# Side-chain swaps in a nanobody designed against the molybdopterin synthase sulfur carrier subunit

The target is the molybdopterin synthase sulfur carrier subunit.

Target sequence: MLDVKYFGAVAEKTKVDGETLAISNLSLQELVDELEQKYDLSSLSYSIAVNQKMVQDTNSYMLMSNDVVALLPPFAGG

Starting nanobody, numbered sequentially along the chain: QVQLQESGGGLVQPGGSLRLSCAASGTLTSKNSMGWYRQAPGKERELVASINRDDYTVYAESVEGRFTISRDNVKNTLYLQMNSLKPEDTAMYYCRDQNRNSWGQGTQVTVSS

Binding has not been measured, and every structure and outcome described here is a computed prediction.

## 1. Ser33Pro and Ser50Asp

Binder Ser33 in CDR1 and Ser50 in CDR2 both rest against target Phe7, and Ser33 hydrogen-bonds to the target's Gly8 backbone. Swapping them for proline and aspartate is predicted to weaken binding greatly. The mutant cannot be placed reliably, though a charge beside an aromatic ring is a plausible cost. The starting design remains the incumbent.

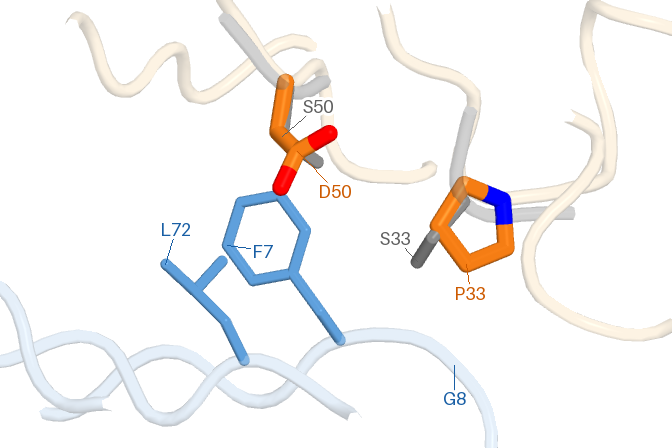
Ser33Pro and Ser50Asp, with old side chains in gray, new ones in orange, and target Phe7, Gly8 and Leu72 in blue. Only one of the repeated predictions is pictured each time, with dashes for its possible hydrogen bonds; the discussion ignores those that don't recur across predictions.

## 2. Ser50Ile and Arg96Ile

Isoleucine replaces both Ser50, beside target Phe7, and CDR3 Arg96, which hydrogen-bonds to the target's Pro74 backbone. The result is a predicted loss. Ile50 reaches target Phe7 and Pro73, while Ile96 makes no lasting contact. Binder Val58 leaves Phe7 and binder Tyr59 loses its backbone bond to target Gln52, so bulk at position 50 may displace CDR2.

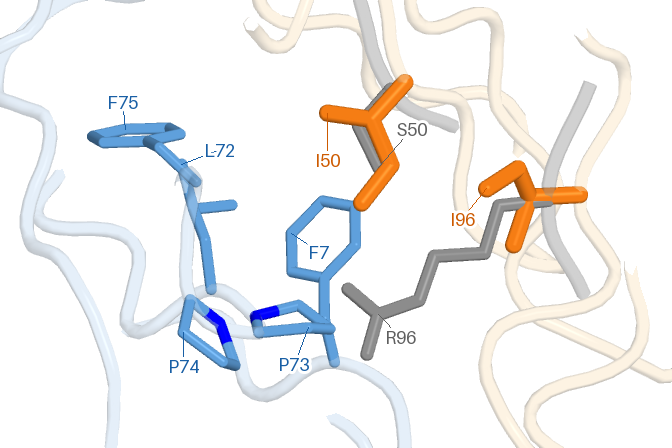
Ser50Ile and Arg96Ile with target Phe7, Pro73, Pro74 and Phe75.

## 3. Ser33His and Ser50Tyr

The two serines that touch target Phe7 now become ring-bearing residues. Predicted binding is weaker, and no dependable binding mode emerges. The rings may need more room than this part of the target allows.

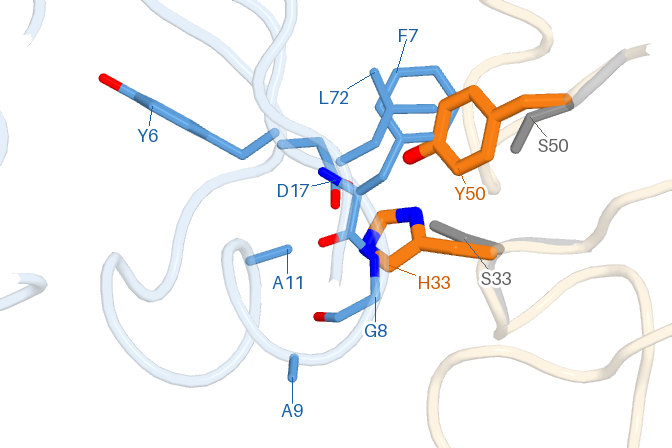
Ser33His and Ser50Tyr laid onto the incumbent's pose, with target Tyr6, Phe7, Gly8 and Leu72.

## 4. Ser33Gly and Thr57Arg

Ser33 contacts target Phe7 and Gly8, while CDR2 Thr57 hydrogen-bonds to target Gln52 through both backbone and side chain. Replacing them is predicted to be harmful. Gly33 only grazes Gly8, Arg57 keeps just the backbone bond, and binder Tyr59 loses its bond to target Met54. The missing threonine hydroxyl may matter, although glycine's flexibility could also contribute.

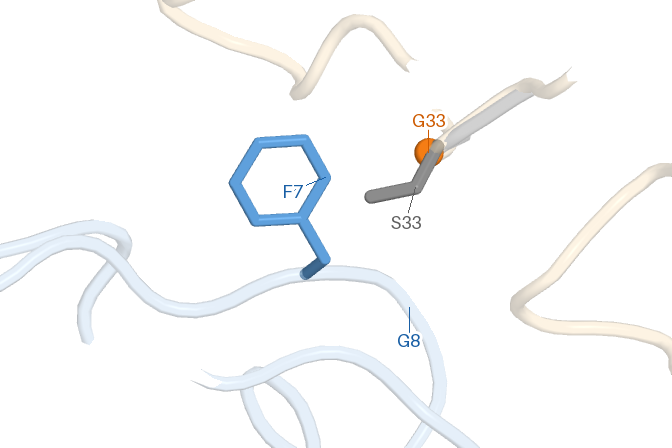
Ser33Gly with target Phe7 and Gly8.

## 5. Tyr56Phe and Asn99Asp

CDR2 Tyr56 lies against target Lys5, Phe7, Gln52 and Val68 and hydrogen-bonds to the Gln52 backbone. CDR3 Asn99 touches target Gly8 and bonds to target Glu12. Together the swaps are predicted to weaken binding. Phe56 preserves the packing but lacks the bonding hydroxyl, and binder Tyr59 loses its link to target Met54, suggesting a loosened CDR2. Asp99 sits near the like charge of Glu12, at an unknown cost.

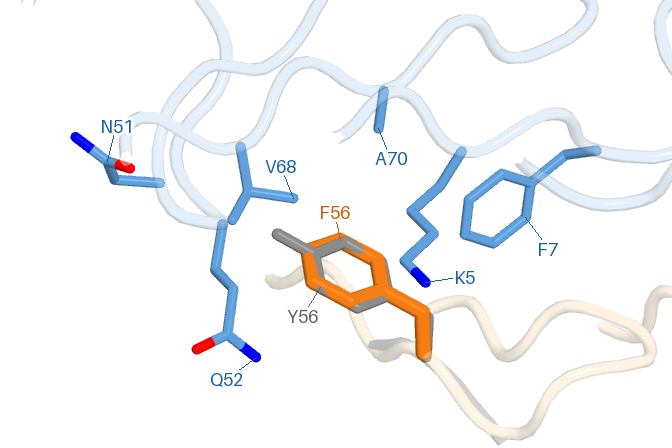
Tyr56Phe with target Lys5, Phe7, Gln52 and Val68.

## 6. Thr57Leu and Gln98Ile

Hydrophobic residues replace Thr57, the partner of target Gln52, and CDR3 Gln98, which leans on target Pro73. The mutant shows a predicted loss. Its placement is too uncertain to give contacts, but leucine cannot reproduce threonine's side-chain hydrogen bond, which may be part of the cause.

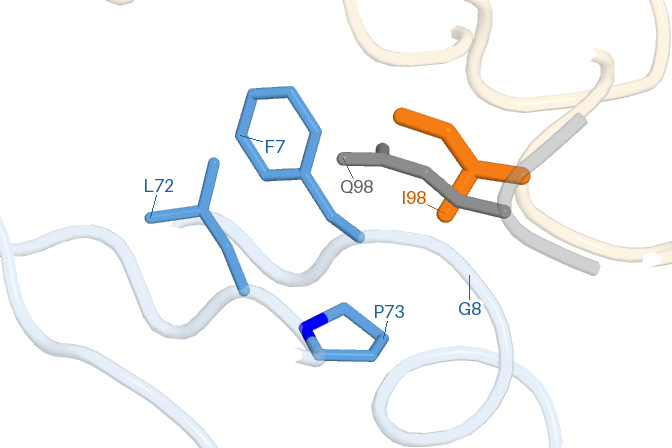
Gln98Ile with target Phe7, Gly8, Leu72 and Pro73.

## 7. Ser33Asp and Tyr56Phe

Ser33 and Tyr56 both touch target Phe7, and they bond to the target backbone at Gly8 and Gln52, respectively. With both swapped, predicted binding is much weaker and the complex has no clear arrangement. A carboxylate is costly to strip of water, so placing one near Phe7 may compound the loss of the tyrosine hydroxyl.

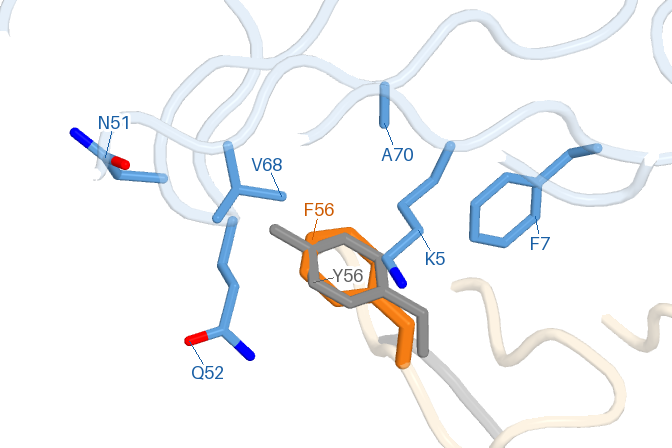
Tyr56Phe with target Lys5, Phe7, Gln52 and Ala70.

## 8. Asp54Glu and Asn99Asp

CDR2 Asp54 sits against the like-charged target Asp17, and Asn99 contacts target Gly8 and Glu12. These swaps are predicted to strengthen binding, and both pass into a new incumbent.

Glu54 still touches Asp17 but now forms a salt bridge with target Lys5, and binder Asn52 gains a hydrogen bond to the Asp17 backbone. Glutamate's extra methylene probably lets the charge reach a better partner. Asp99 again faces the negative Glu12 and seems the less likely source of the gain, though neither swap is tested alone.

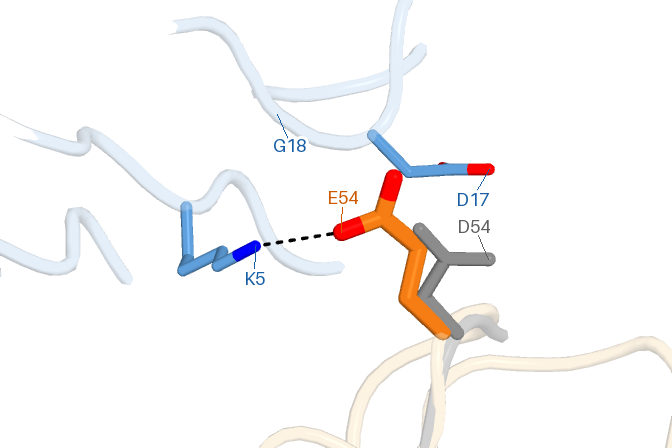
Asp54Glu with target Lys5, Asp17 and Gly18.

## 9. Asn52Asp and Arg96Lys

In the incumbent, CDR2 Asn52 touches target Phe7 and bonds to the target backbone at Tyr6 and Asp17. Arg96 engages target Pro74 and Phe75. The swaps bring a large predicted loss, with no trustworthy pose. Aspartate cannot donate hydrogen bonds as the amide does, and its charge may be unwelcome between Phe7 and Asp17.

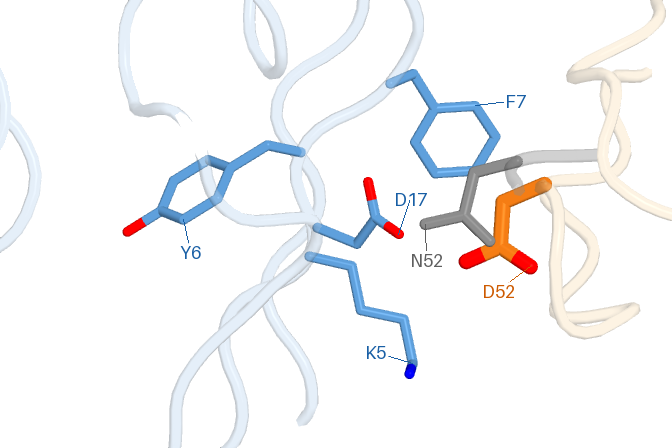
Asn52Asp with target Lys5, Tyr6, Phe7 and Asp17.

## 10. Arg53His and Arg96Ala

This mutant replaces CDR2 Arg53, which lies against target Asp17, and Arg96, which meets target Pro74 and Phe75. The pair is predicted to be harmless but brings no gain, so the incumbent stays. His53 hydrogen-bonds to Asp17, Ala96 has no stable contact, and binder Asn52 loses its bonds to the target backbone. A new backbone bond between binder Gln98 and target Ala9 may compensate, and Arg96 appears dispensable here.

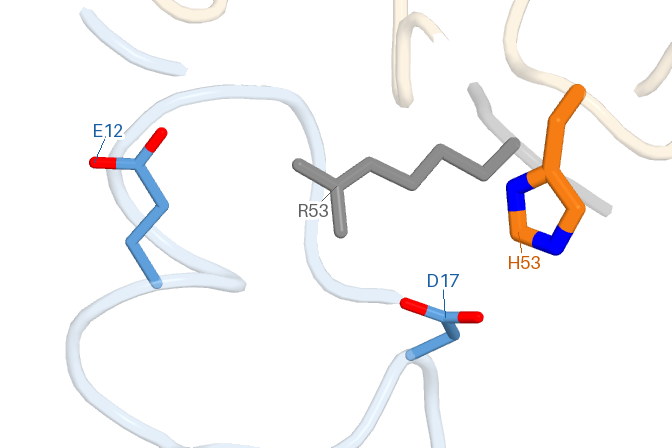
Arg53His with target Glu12 and Asp17.

## 11. Ile51Val and Val58Asp

Within CDR2, Ile51 only brushes target Phe7, whereas Val58 nestles among target Phe7, Ala49, Gln52 and Leu72. Changing both is predicted to be very harmful. The mutant has no well-defined position on the target, most likely because Asp58 would bury a charge in a largely hydrophobic patch.

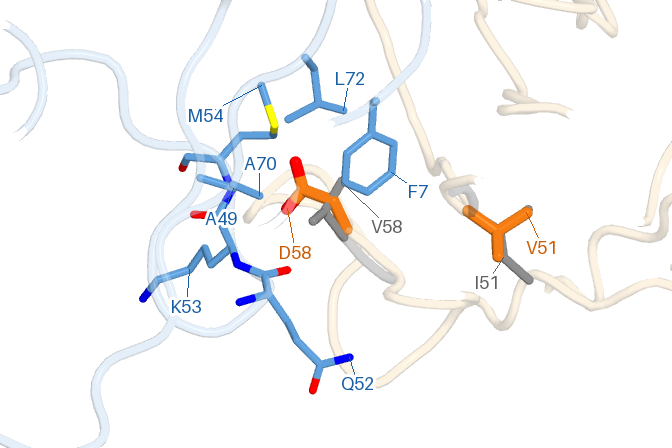
Ile51Val and Val58Asp laid onto the incumbent's pose, with target Phe7, Ala49, Gln52 and Leu72.

## 12. Ser50Thr and Asn101Tyr

Ser50 touches target Phe7, while CDR3 Asn101 has no consistent partner. Predicted binding is weaker after the swaps. Thr50 keeps the Phe7 contact and Tyr101 just reaches target Ala9, but binder Leu47 and Tyr59 lose contacts with target Met54. Even an added methyl at position 50 may disturb its neighbors.

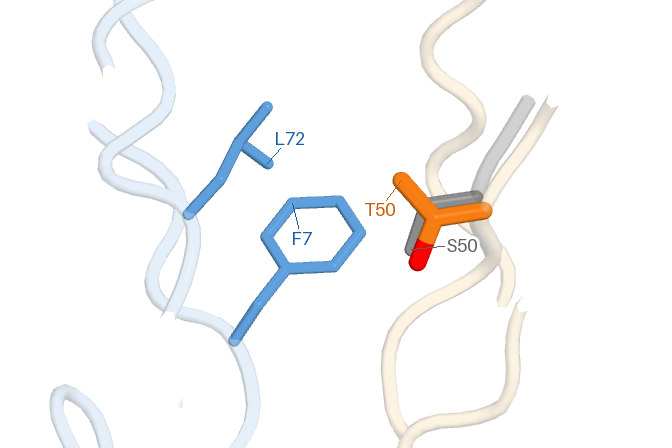
Ser50Thr with target Phe7 and Leu72.

## 13. Asn52Thr and Asn101Lys

Threonine replaces Asn52, which contacts target Tyr6, Phe7 and Asp17, and lysine replaces the unengaged Asn101. Predicted binding is essentially unchanged, and neither swap is kept. The nanobody shifts, with Thr52 retaining only Phe7 and Lys101 reaching target Gly78. Binder Leu47 and Ser50 now meet target Phe75, which may offset the hydrogen bonds lost at binder positions 33 and 52.

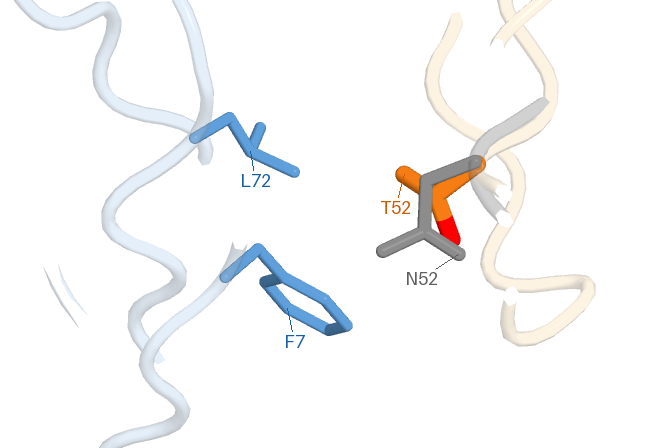
Asn52Thr with target Phe7 and Leu72, the old binder laid onto the new pose.

## 14. Arg53Tyr and Tyr59His

Arg53 rests on target Asp17, and CDR2 Tyr59 pairs backbone to backbone with target Gln52 and Met54. A large predicted loss follows their replacement. Tyr53 still touches Asp17, but His59 holds only Gln52, and binder Asn52 loses its bonds to the target backbone. The Asn52 bonds also vanish in mutant 10 without predicted harm, so weaker pairing at position 59 or a poorly suited Tyr53 is more suspect.

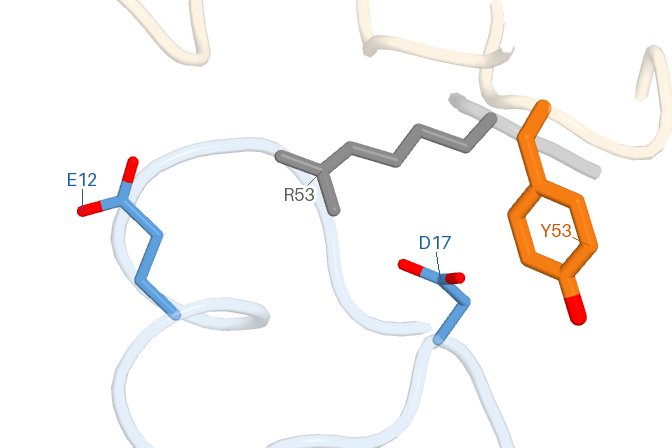
Arg53Tyr with target Glu12 and Asp17.

## 15. Ser33Ala and Asn52Val

Ser33 and Asn52 both touch target Phe7 and between them bond to the target backbone at Tyr6, Gly8 and Asp17. Making them nonpolar is predicted to be helpful, and this mutant becomes the incumbent.

The nanobody settles into a different pose, with Val52 against target Phe7 and Pro73 and Ala33 without a regular partner. Binder Leu47 and Ser50 meet target Phe75, and binder Arg53 bonds to the Tyr6 backbone, while Glu54 gives up its salt bridge to target Lys5. Better hydrophobic packing plausibly outweighs the lost polar contacts, although the two swaps cannot be credited separately.

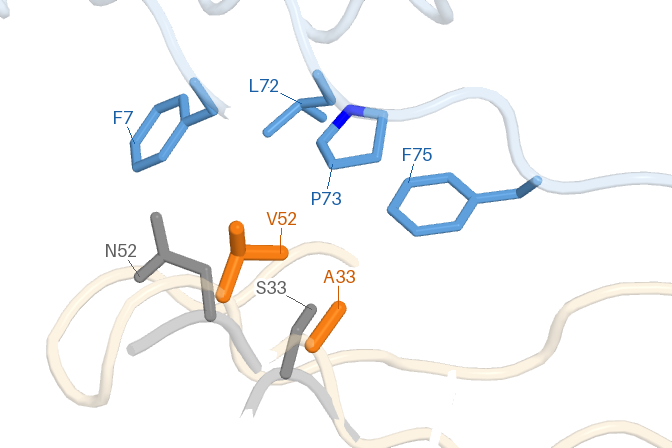
Ser33Ala and Asn52Val with target Phe7, Leu72, Pro73 and Phe75, the old binder laid onto the new pose.

## 16. Tyr56Asp and Tyr59Trp

Tyr56 now spans target Lys5, Phe7, Gln52, Ala70 and Leu72, and Tyr59 still pairs with the target backbone. Swapping them is predicted to weaken binding sharply. Trp59 maintains that pairing and adds packing against target Gln52 and Lys53. Asp56 forms a salt bridge with Lys5 but otherwise touches only Phe7, suggesting that an ion pair cannot replace the ring's broad coverage and its bond to Gln52.

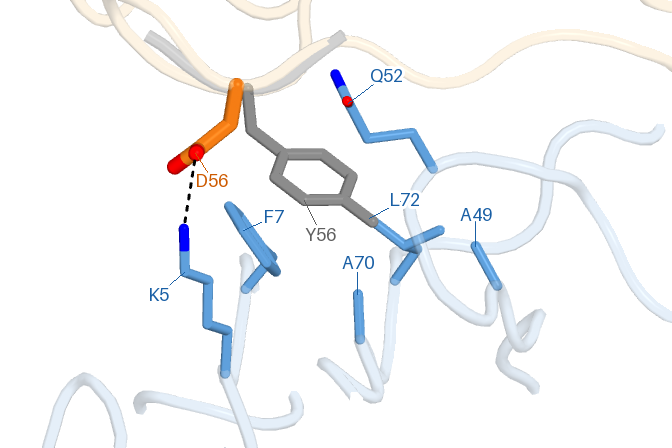
Tyr56Asp with target Lys5, Phe7, Gln52, Ala70 and Leu72.

## 17. Arg53Ser and Val58Thr

Arg53 contacts target Tyr6 and Phe7 and forms a salt bridge with target Asp17, while Val58 sits among target Met54, Leu72 and Phe75. The mutant's predicted binding is far weaker. Ser53 scarcely reaches Phe7, and Thr58 touches only target Gln52. Both could contribute, since serine is too short to stand in for arginine and threonine brings a hydroxyl to a nonpolar site.

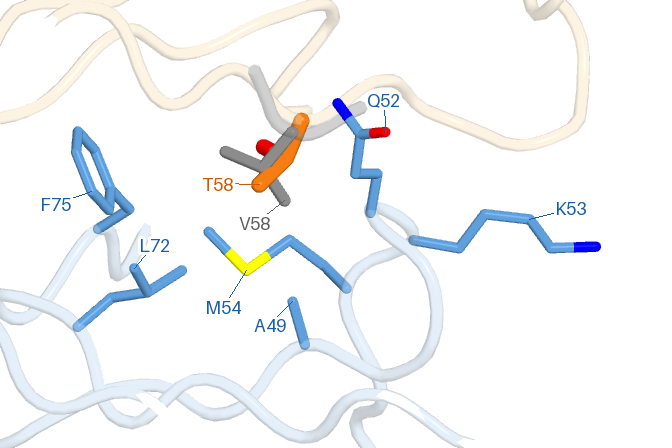
Val58Thr with target Gln52, Met54, Leu72 and Phe75.

## 18. Thr57Asn and Tyr59Gln

Amide side chains replace Thr57 and Tyr59, which together hold the target loop at Gln52 and Met54. The predicted loss is large. The backbone bonds at both positions survive, but the side-chain bond to Gln52 disappears, as does the bond from binder Arg53 to target Tyr6. These changes may contribute, though they do not fully explain the size of the effect.

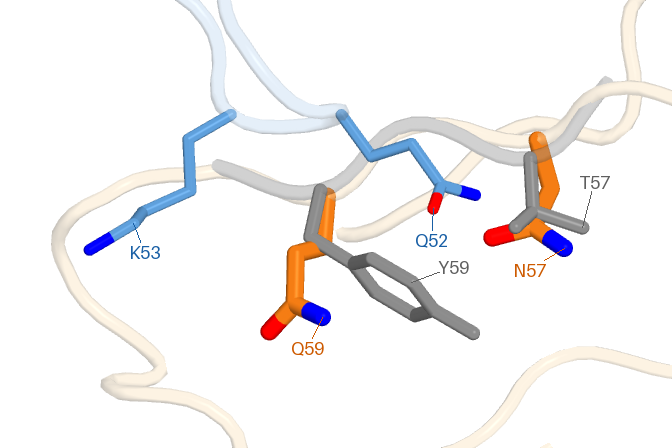
Thr57Asn and Tyr59Gln with target Gln52 and Lys53.

## 19. Ser50Asn and Arg53Tyr

Ser50 lies against target Phe75, and Arg53 engages target Tyr6, Phe7 and Asp17. Replacing them is predicted to be strongly harmful. Asn50 keeps the Phe75 contact, whereas Tyr53 retains only Phe7. Losing arginine's salt bridge and hydrogen bond is the likeliest cause, though a cost from the larger residue at position 50 is possible.

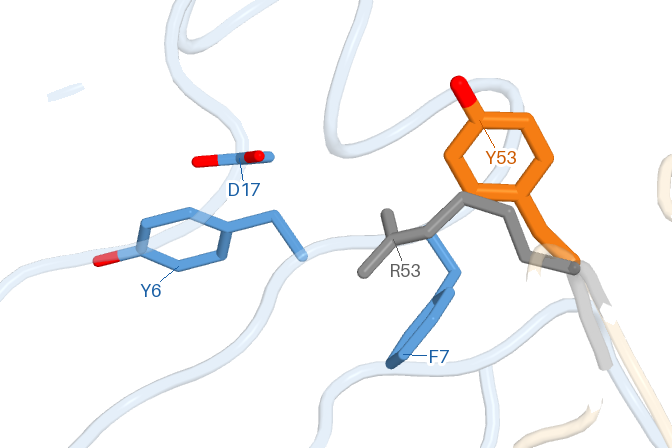
Arg53Tyr with target Tyr6, Phe7 and Asp17.

## The resulting design and what the target favors

The best design is mutant 15, which carries Ser33Ala, Asn52Val, Asp54Glu and Asn99Asp. Its predicted binding is much stronger than that of the starting nanobody, and its interface is modelled with moderate confidence.

Final sequence: QVQLQESGGGLVQPGGSLRLSCAASGTLTSKNAMGWYRQAPGKERELVASIVREDYTVYAESVEGRFTISRDNVKNTLYLQMNSLKPEDTAMYYCRDQDRNSWGQGTQVTVSS

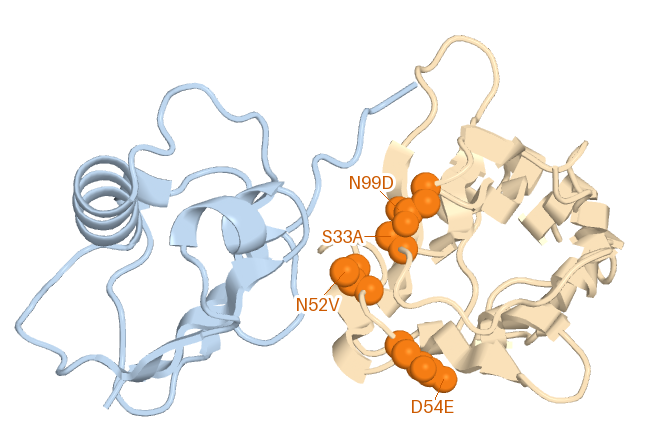
The final complex, with the target in pale blue, the binder in pale orange, and side chains that differ from the start as orange spheres.

The predictions favor a binder whose CDR2 covers the hydrophobic surface formed by target Phe7, Met54, Leu72, Pro73 and Phe75. Compact nonpolar side chains suit binder positions 52 and 58, supported by framework Leu47, and position 56 is best served by tyrosine, with both ring and hydroxyl. Around this core, binder Thr57 and Tyr59 hydrogen-bond to the target loop at Gln52 and Met54, and the long, positive Arg53 reaches target Tyr6 and Asp17. Glutamate at binder position 54 accompanies a predicted gain, although its salt bridge is absent from the final pose.

Because swaps come in pairs, preferences at single positions remain inferences. The predictions favor alanine or serine at binder position 33 and serine at 50. They disfavor aspartate at 33, 50, 52, 56 or 58, tyrosine or serine at 53, and every tested replacement of Thr57 or Tyr59, even when the backbone bonds persist.